Designing a minibinder against an Afipia Hpt protein

A histidine, the amino acid that gives histidine phosphotransfer (Hpt) domains their name, lay within the mostly helical site studied on this Hpt protein from Afipia. The binder had 63 residues and three helices.

Target sequence: MQFSIEQVPWMPSPPLVPMPMPLDLSYLRSMTLGDIRLEREVLEMFKAQTRDLLAQLAPRPENAAELAHTLKGSARAIGAFEVGEAAYALESGLREHSGFAAAFKQLRGSVDEAFAAIDAHLAGGNLSR

Starting binder: FMEALEKLLEILADSKGFAEAERLARRLERRVEEVQRTEDPEERNRKGFEVLLEVWKEIFKNV

The two are predicted to dock like this:
Amino acid sequence: MQFSIEQVPWMPSPPLVPMPMPLDLSYLRSMTLGDIRLEREVLEMFKAQTRDLLAQLAPRPENAAELAHTLKGSARAIGAFEVGEAAYALESGLREHSGFAAAFKQLRGSVDEAFAAIDAHLAGGNLSR
Amino acid sequence: FMEALEKLLEILADSKGFAEAERLARRLERRVEEVQRTEDPEERNRKGFEVLLEVWKEIFKNV
Repeated sequence: MQFSIEQVPWMPSPPLVPMPMPLDLSYLRSMTLGDIRLEREVLEMFKAQTRDLLAQLAPRPENAAELAHTLKGSARAIGAFEVGEAAYALESGLREHSGFAAAFKQLRGSVDEAFAAIDAHLAGGNLSR
Repeated sequence: FMEALEKLLEILADSKGFAEAERLARRLERRVEEVQRTEDPEERNRKGFEVLLEVWKEIFKNV
């Protein structure tokens, strides 16, 4: 266990440090009215769209900014806010003609984390109401 | 319901354009009013579910 609770003093309180939350479940529940079936459908649609968008983004297409913009919106809608931030950064970088490879790598990393959280949630969500 | 609907429509507007979000909102307007005036909680939830799903589908629709 390293850096478990206490961080460098210049960081705010560790419990309120913006921990990477690949998926904010409270937010997602508020956006789906607590309906587990809607939640599951939404998460599956997000995974499918995100896989498709990343595949299209990889070769840096001419419409990459539009694809990043779409992913940003979808991620924010489900509470995957780190994916949304990474997509926003990629979109911004495309418009400034800088940093595509780094931003795409960061986006892919945040998507990997979000998918892991989604998969864990969907596996756990089978248990009860 | 209205909070989730408004947020999803704002996200749709930001993501797909204001005109697209407006078209969807107008298309759903009567169903939204029906949800709001439905007193039976189970029926209201069912109608609200269908409305929110339509907005979610538009958000994930690739155009």

All structures and binding effects here were computed, so experiments might show something different.

At the start, the binder's first helix lay against target M31, G73 and A77 and hydrogen-bonded to H69. Its third helix presented F49, L52, L53, W56 and F60 to a largely nonpolar surface that included target L33, L38, V42, M45 and F46. Each variant was made from the best design so far, called the parent.

1. The variant with D to Y at position 14 and F to L at position 60 was predicted to bind about as well as the parent, which was kept. Binder Y14 traded a backbone hydrogen bond with target H69 for a hydrogen bond with R76. Binder L60 still met target V42, M45, F46 and S74, suggesting that an aliphatic side chain could cover much of the ring's patch.

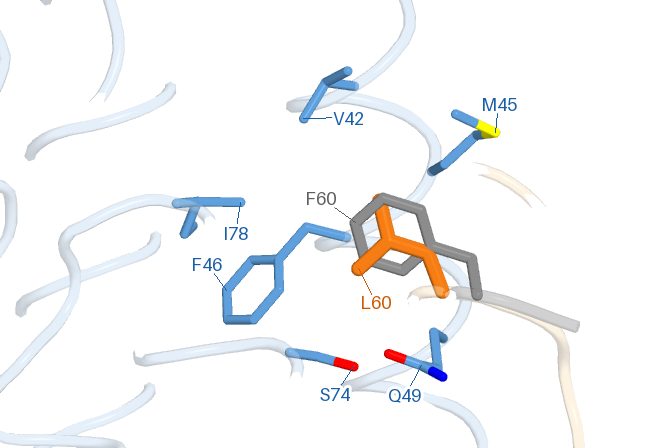
F to L at binder position 60 beside target V42, M45 and F46, with the old side chain gray, the new one orange and target residues blue. The close-ups each come from a single predicted structure, whose polar contacts are dashed; the description keeps to bonds found in a majority of the models.

2. Changing F to Y at position 1, L to I at position 8 and W to M at position 56 gave a weaker predicted binder, and the parent stayed. Binder W56 had spanned target M31, T32, L38, V42, A77 and I78, so losing its broad ring was a plausible cause. The variant could not be placed reliably on the target, however, leaving no contacts to test that idea.

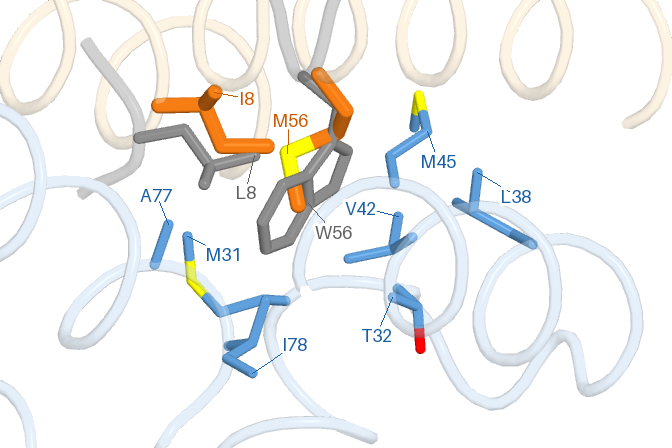
W to M at position 56 and L to I at position 8, with target M31, L38, V42 and A77.

3. With N to Q at position 45 and F to I at position 49, binding was expected to be stronger, and this variant became the parent. Binder N45 had made no lasting contact, whereas glutamine, one carbon longer, hydrogen-bonded to the backbone of target L33. Binder I49 retained the ring's contacts with target D35 and L38. The added bond may have helped, though neither mutation was tested alone.

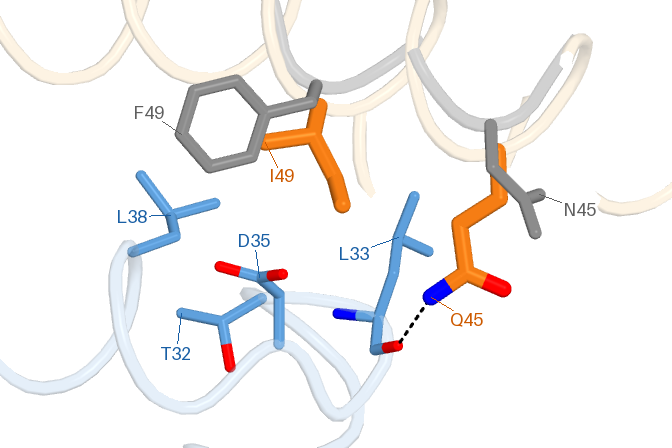
F to I at position 49 and N to Q at position 45, near target L33, D35 and L38.

4. The variant carrying K to R at position 7 and I to L at position 59 was modelled as binding about equally well, so the parent remained. Binder R7 added target Y27 to the existing M31 contact. Binder L59 only brushed target Q49, S74 and A77, where isoleucine had rested against S74. These changes may have been minor or may have cancelled.

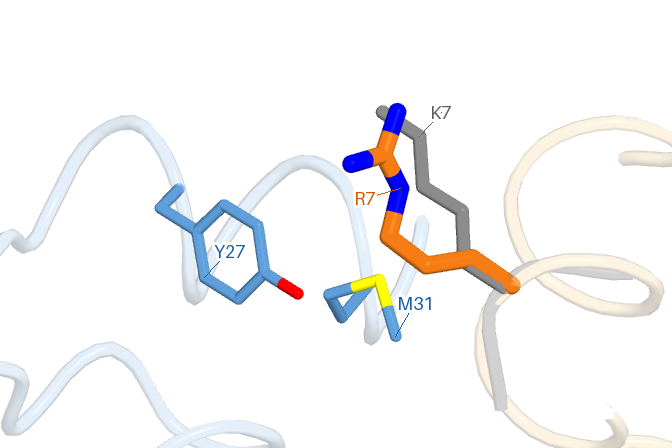
K to R at position 7, next to target Y27 and M31.

5. Mutating L to F at position 8 and F to Y at position 60 produced a weaker binder in the prediction and was not carried forward. Binder F8 still touched target M31, but binder W56 no longer did. Binder Y60 gained a hydrogen bond to the backbone of target S74 while losing V42. The new bond apparently did not make up for the disturbed nonpolar packing.

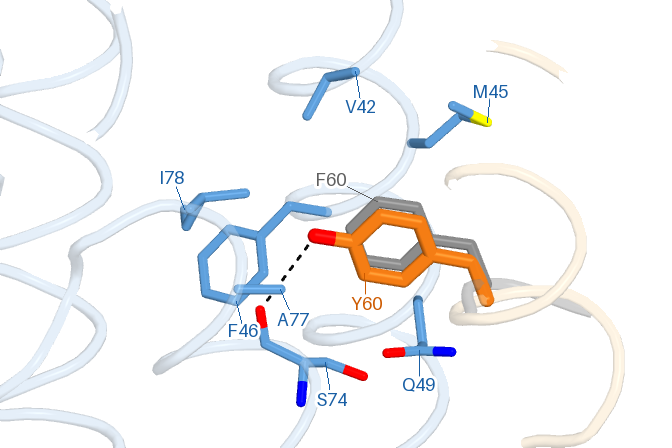
F to Y at position 60, with target V42, M45, F46 and S74.

6. With S to Q at position 15 and W to F at position 56, expected binding exceeded the parent's, and both mutations were adopted. Binder S15 had merely grazed target H69 and G73; Q15 lay against T70 and hydrogen-bonded to its backbone and to S74. Binder F56 kept most of tryptophan's partners, dropping target I78 and adding L38. Binder L8, I11 and I59 also gained contacts, so the longer amide and smaller ring may together have improved the fit.

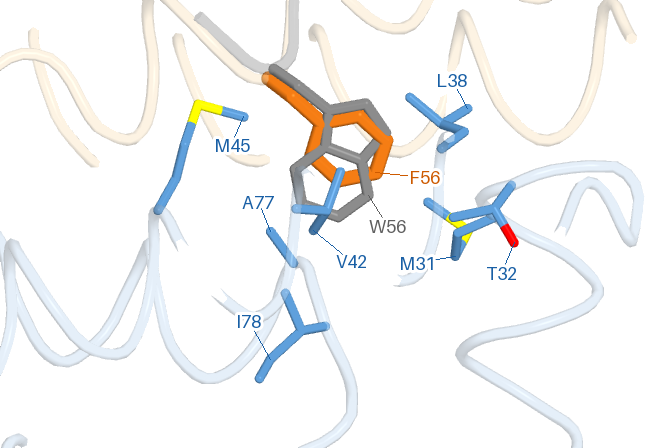
W to F at position 56, among target M31, T32, L38, V42 and A77.

7. The variant with L to Y at position 8, Q to I at position 45 and L to V at position 53 was predicted to bind far worse and was discarded. Binder Y8 hydrogen-bonded to the backbone of target A77, but binder F56 lost M31 and A77. Binder I45, lacking an amide, gave up the bond to target L33. The shorter V53 scarcely reached target L38 and lost E41. Any of these losses could have contributed.

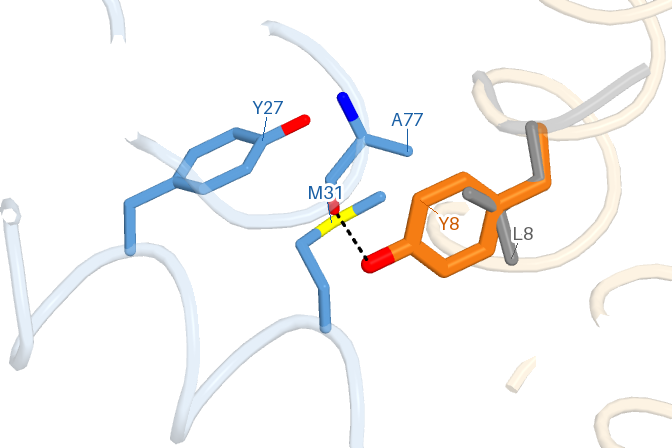
L to Y at position 8, near target Y27, M31 and A77.

8. Changing L to K at position 53 and F to S at position 60 gave an equally effective binder by prediction, leaving the parent in place. Binder S60 lost target V42, F46 and S74 but still touched M45. Meanwhile binder K53 formed a salt bridge with target E41, and binder I59 and N62 gained hydrogen bonds to target S74 and Q49, respectively. These gains may have offset the missing ring.

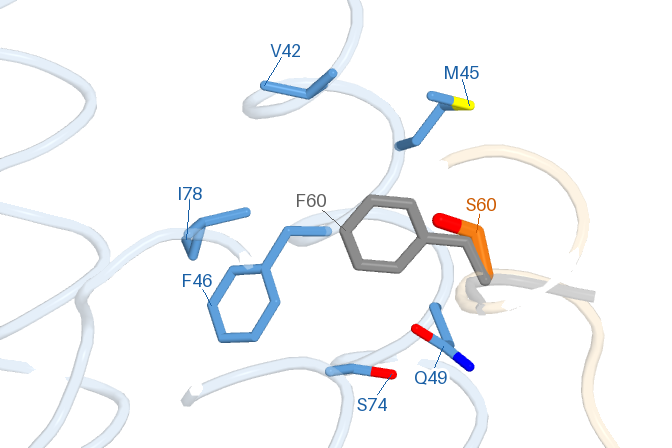
F to S at position 60, facing target V42, M45, F46 and Q49.

9. With K to H at position 7, I to L at position 59 and F to V at position 60, binding was expected to be much weaker, and the parent was retained. Binder H7 gained a hydrogen bond to target Y27, and L59 moved its backbone bond from target Q49 to S74. Binder V60 lost target V42 and S74, and binder Q15 lost its S74 bond. Since serine had been tolerated in variant 8, small size at position 60 alone did not explain the drop.

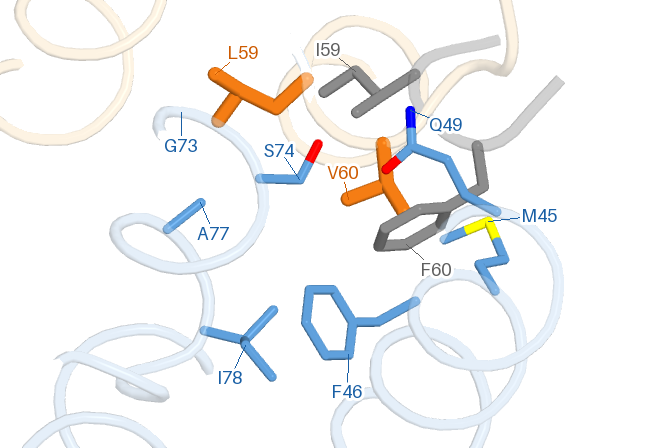
F to V at position 60 and I to L at position 59, with target M45, F46, Q49 and S74.

10. The variant with K to R at position 16 and E to R at position 33 was predicted to bind better and became the parent. Binder R16 only skimmed target Q49, which lysine had not engaged, and binder position 33, on the second helix, made no lasting contact either way. The contacts did not explain the gain.

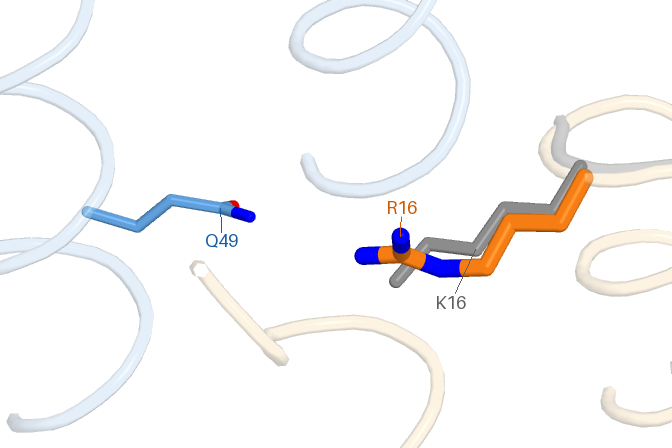
K to R at position 16, near target Q49.

11. Mutating I to L at position 59 and F to H at position 60 yielded a weaker modelled binder, which was set aside. Binder L59 exchanged packing against target S74 and A77 for a backbone bond to S74, and the more polar H60 lost target V42. Because L59 had been tolerated in variant 4, histidine was the likelier cause, though the parent had changed since then.

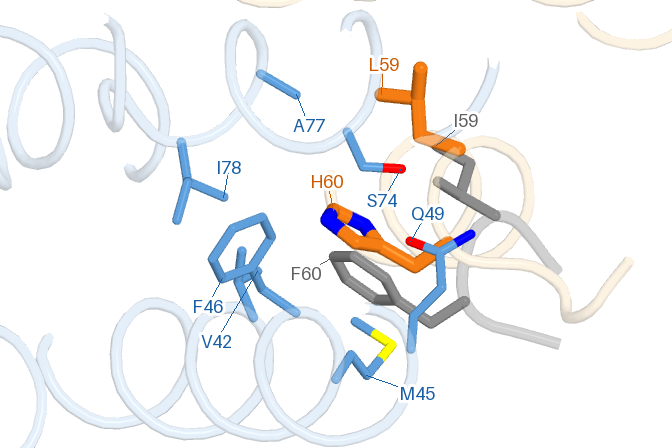
F to H at position 60 and I to L at position 59, beside target V42, F46, S74 and A77.

12. With I to L at both positions 11 and 49, expected binding was on par with the parent, which stayed. Binder L11 lost target G73 but kept R76 and A77, while binder L49 added target L33 to D35 and L38. Both positions seemed to accept either of these equally sized hydrophobic side chains.

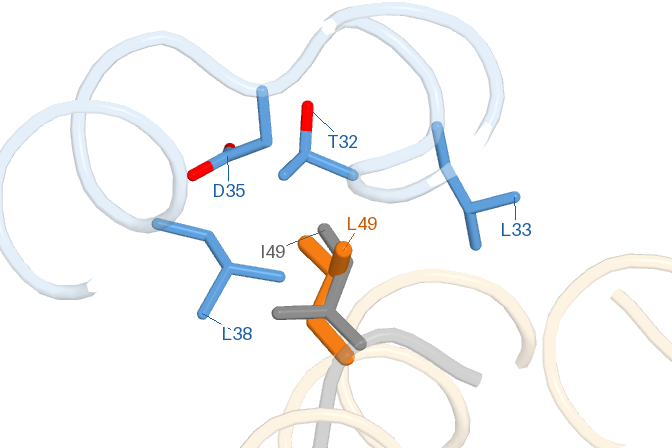
I to L at position 49, next to target L33, D35 and L38.

13. The variant with F to E at position 60 and K to E at position 61 was predicted to bind worse and was dropped. Binder E60 hydrogen-bonded to target S74 but lost V42 and M45, while position 61 stayed only lightly in touch with target Q49. Placing a carboxylate beside target F46 probably meant shedding water without a compensating positive charge.

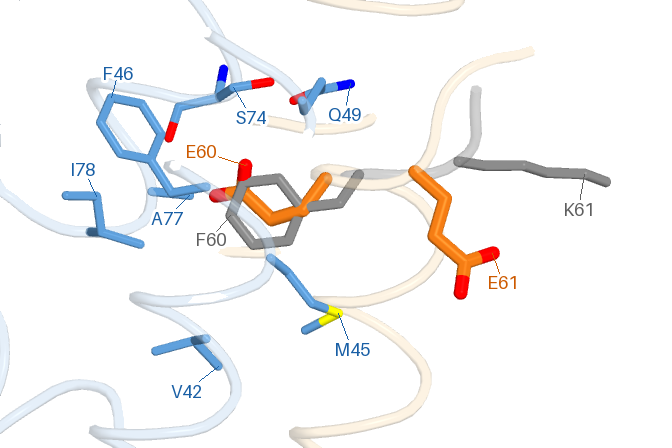
F to E at position 60 and K to E at position 61, with target M45, F46, Q49 and S74.

14. Changing I to V at position 11, I to R at position 49 and F to N at position 60 gave a far weaker predicted binder, so the parent stood. Binder V11 lost target R76 and A77, and N60 retained only target M45 and Q49. Binder R49 formed a salt bridge with target D35 but approached the like-charged R37, and binder Q45 lost its bond to target L33. The ion pair apparently could not repay losses along both helices.

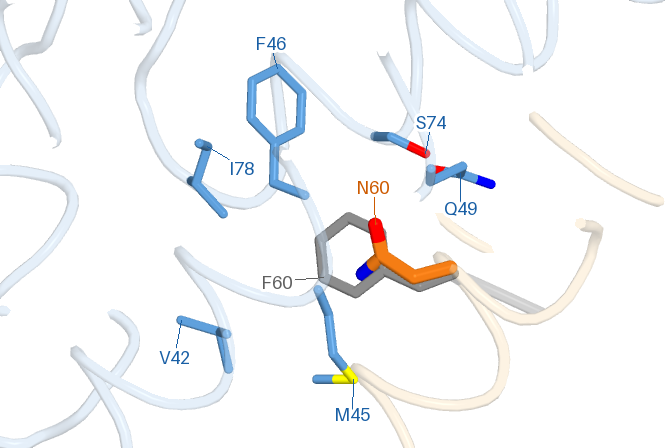
F to N at position 60, facing target V42, M45, F46 and Q49.

15. With A to W at position 4 and L to Y at position 8, binding was expected to be far weaker, and neither mutation was kept. Binder W4 spread from target M31 onto S30 and L33, and both new residues hydrogen-bonded to target backbone. Yet binder Y8 lost target A77, and binder F56 lost M31 and T32. As in variants 5 and 7, a ring at position 8 coincided with binder residue 56 losing target M31, suggesting crowding.

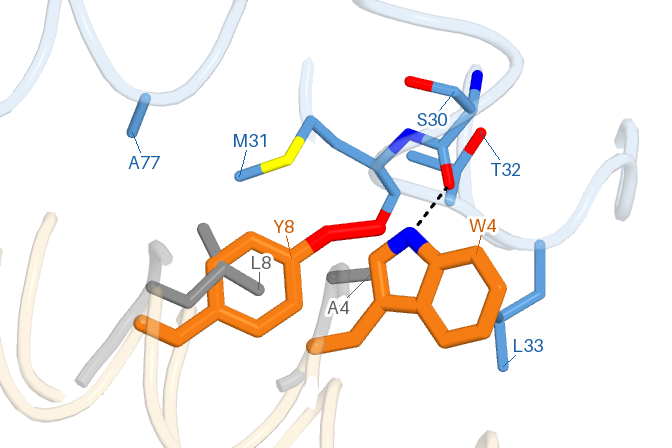
A to W at position 4 and L to Y at position 8, around target S30, M31, L33 and A77.

16. The variant with K to F at position 7, F to M at position 56 and K to E at position 57 was predicted to bind much worse and was not adopted. Binder F7 kept target M31, but M56 held only V42, losing M31, T32 and A77. Binder E57 touched target M45 while bringing negative charge near E41. Both the poorer filling and the repulsion probably counted.

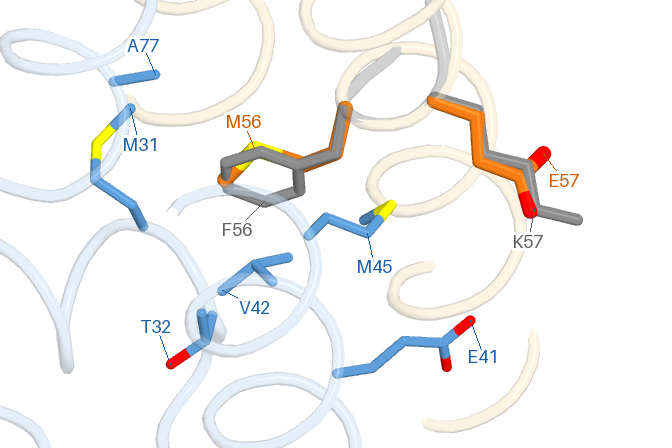
F to M at position 56 and K to E at position 57, with target M31, E41, V42 and M45.

17. Mutating F to P at position 18, L to R at position 53 and N to P at position 62 produced a stronger predicted binder, and all three were kept. Binder R53 still lay against target L38 and now formed a salt bridge with E41, while binder F56 regained L38. Neither proline made lasting target contact. The salt bridge was the clearest explanation, though the prolines could have acted through backbone shape.

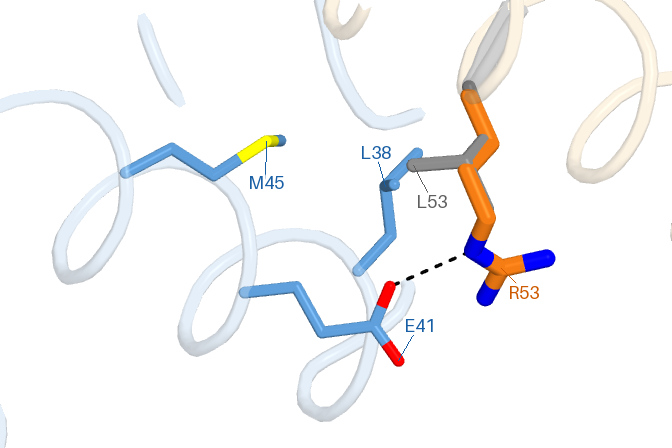
L to R at position 53, beside target L38, E41 and M45.

Variant 17 was the best design overall, with a confidently modelled interface and far better predicted binding than the start. It combined the mutations of variants 3, 6, 10 and 17.

Final binder: FMEALEKLLEILADQRGPAEAERLARRLERRVREVQRTEDPEERQRKGIEVLREVFKEIFKPV

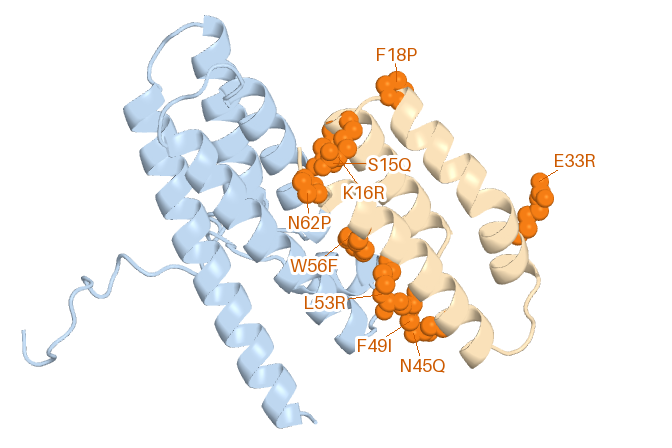
The final complex, with the target pale blue, the binder pale orange and side chains that differ from the start as orange spheres.

Although no mutation was tested alone, the predictions favored a nonpolar center with long polar side chains around it. Binder position 56 suited an aromatic ring, with phenylalanine bridging target M31, T32, L38, V42 and A77. Phenylalanine at 60 covered target V42, M45 and F46, although leucine and even serine broke even alongside other mutations. Leucine suited position 8, and isoleucine or leucine suited 11, 49 and 59. At the edges, the favored designs had glutamine at 15 for target T70 and S74, glutamine at 45 for the target L33 backbone, and arginine at 53 for target E41.

The predictions argued against rings at binder position 8, methionine at 56, and acids at 57 or 60. Tyrosine, valine, histidine and asparagine at 60 also appeared only in weaker predicted binders. New hydrogen bonds and salt bridges were favored mainly when the surrounding nonpolar packing survived.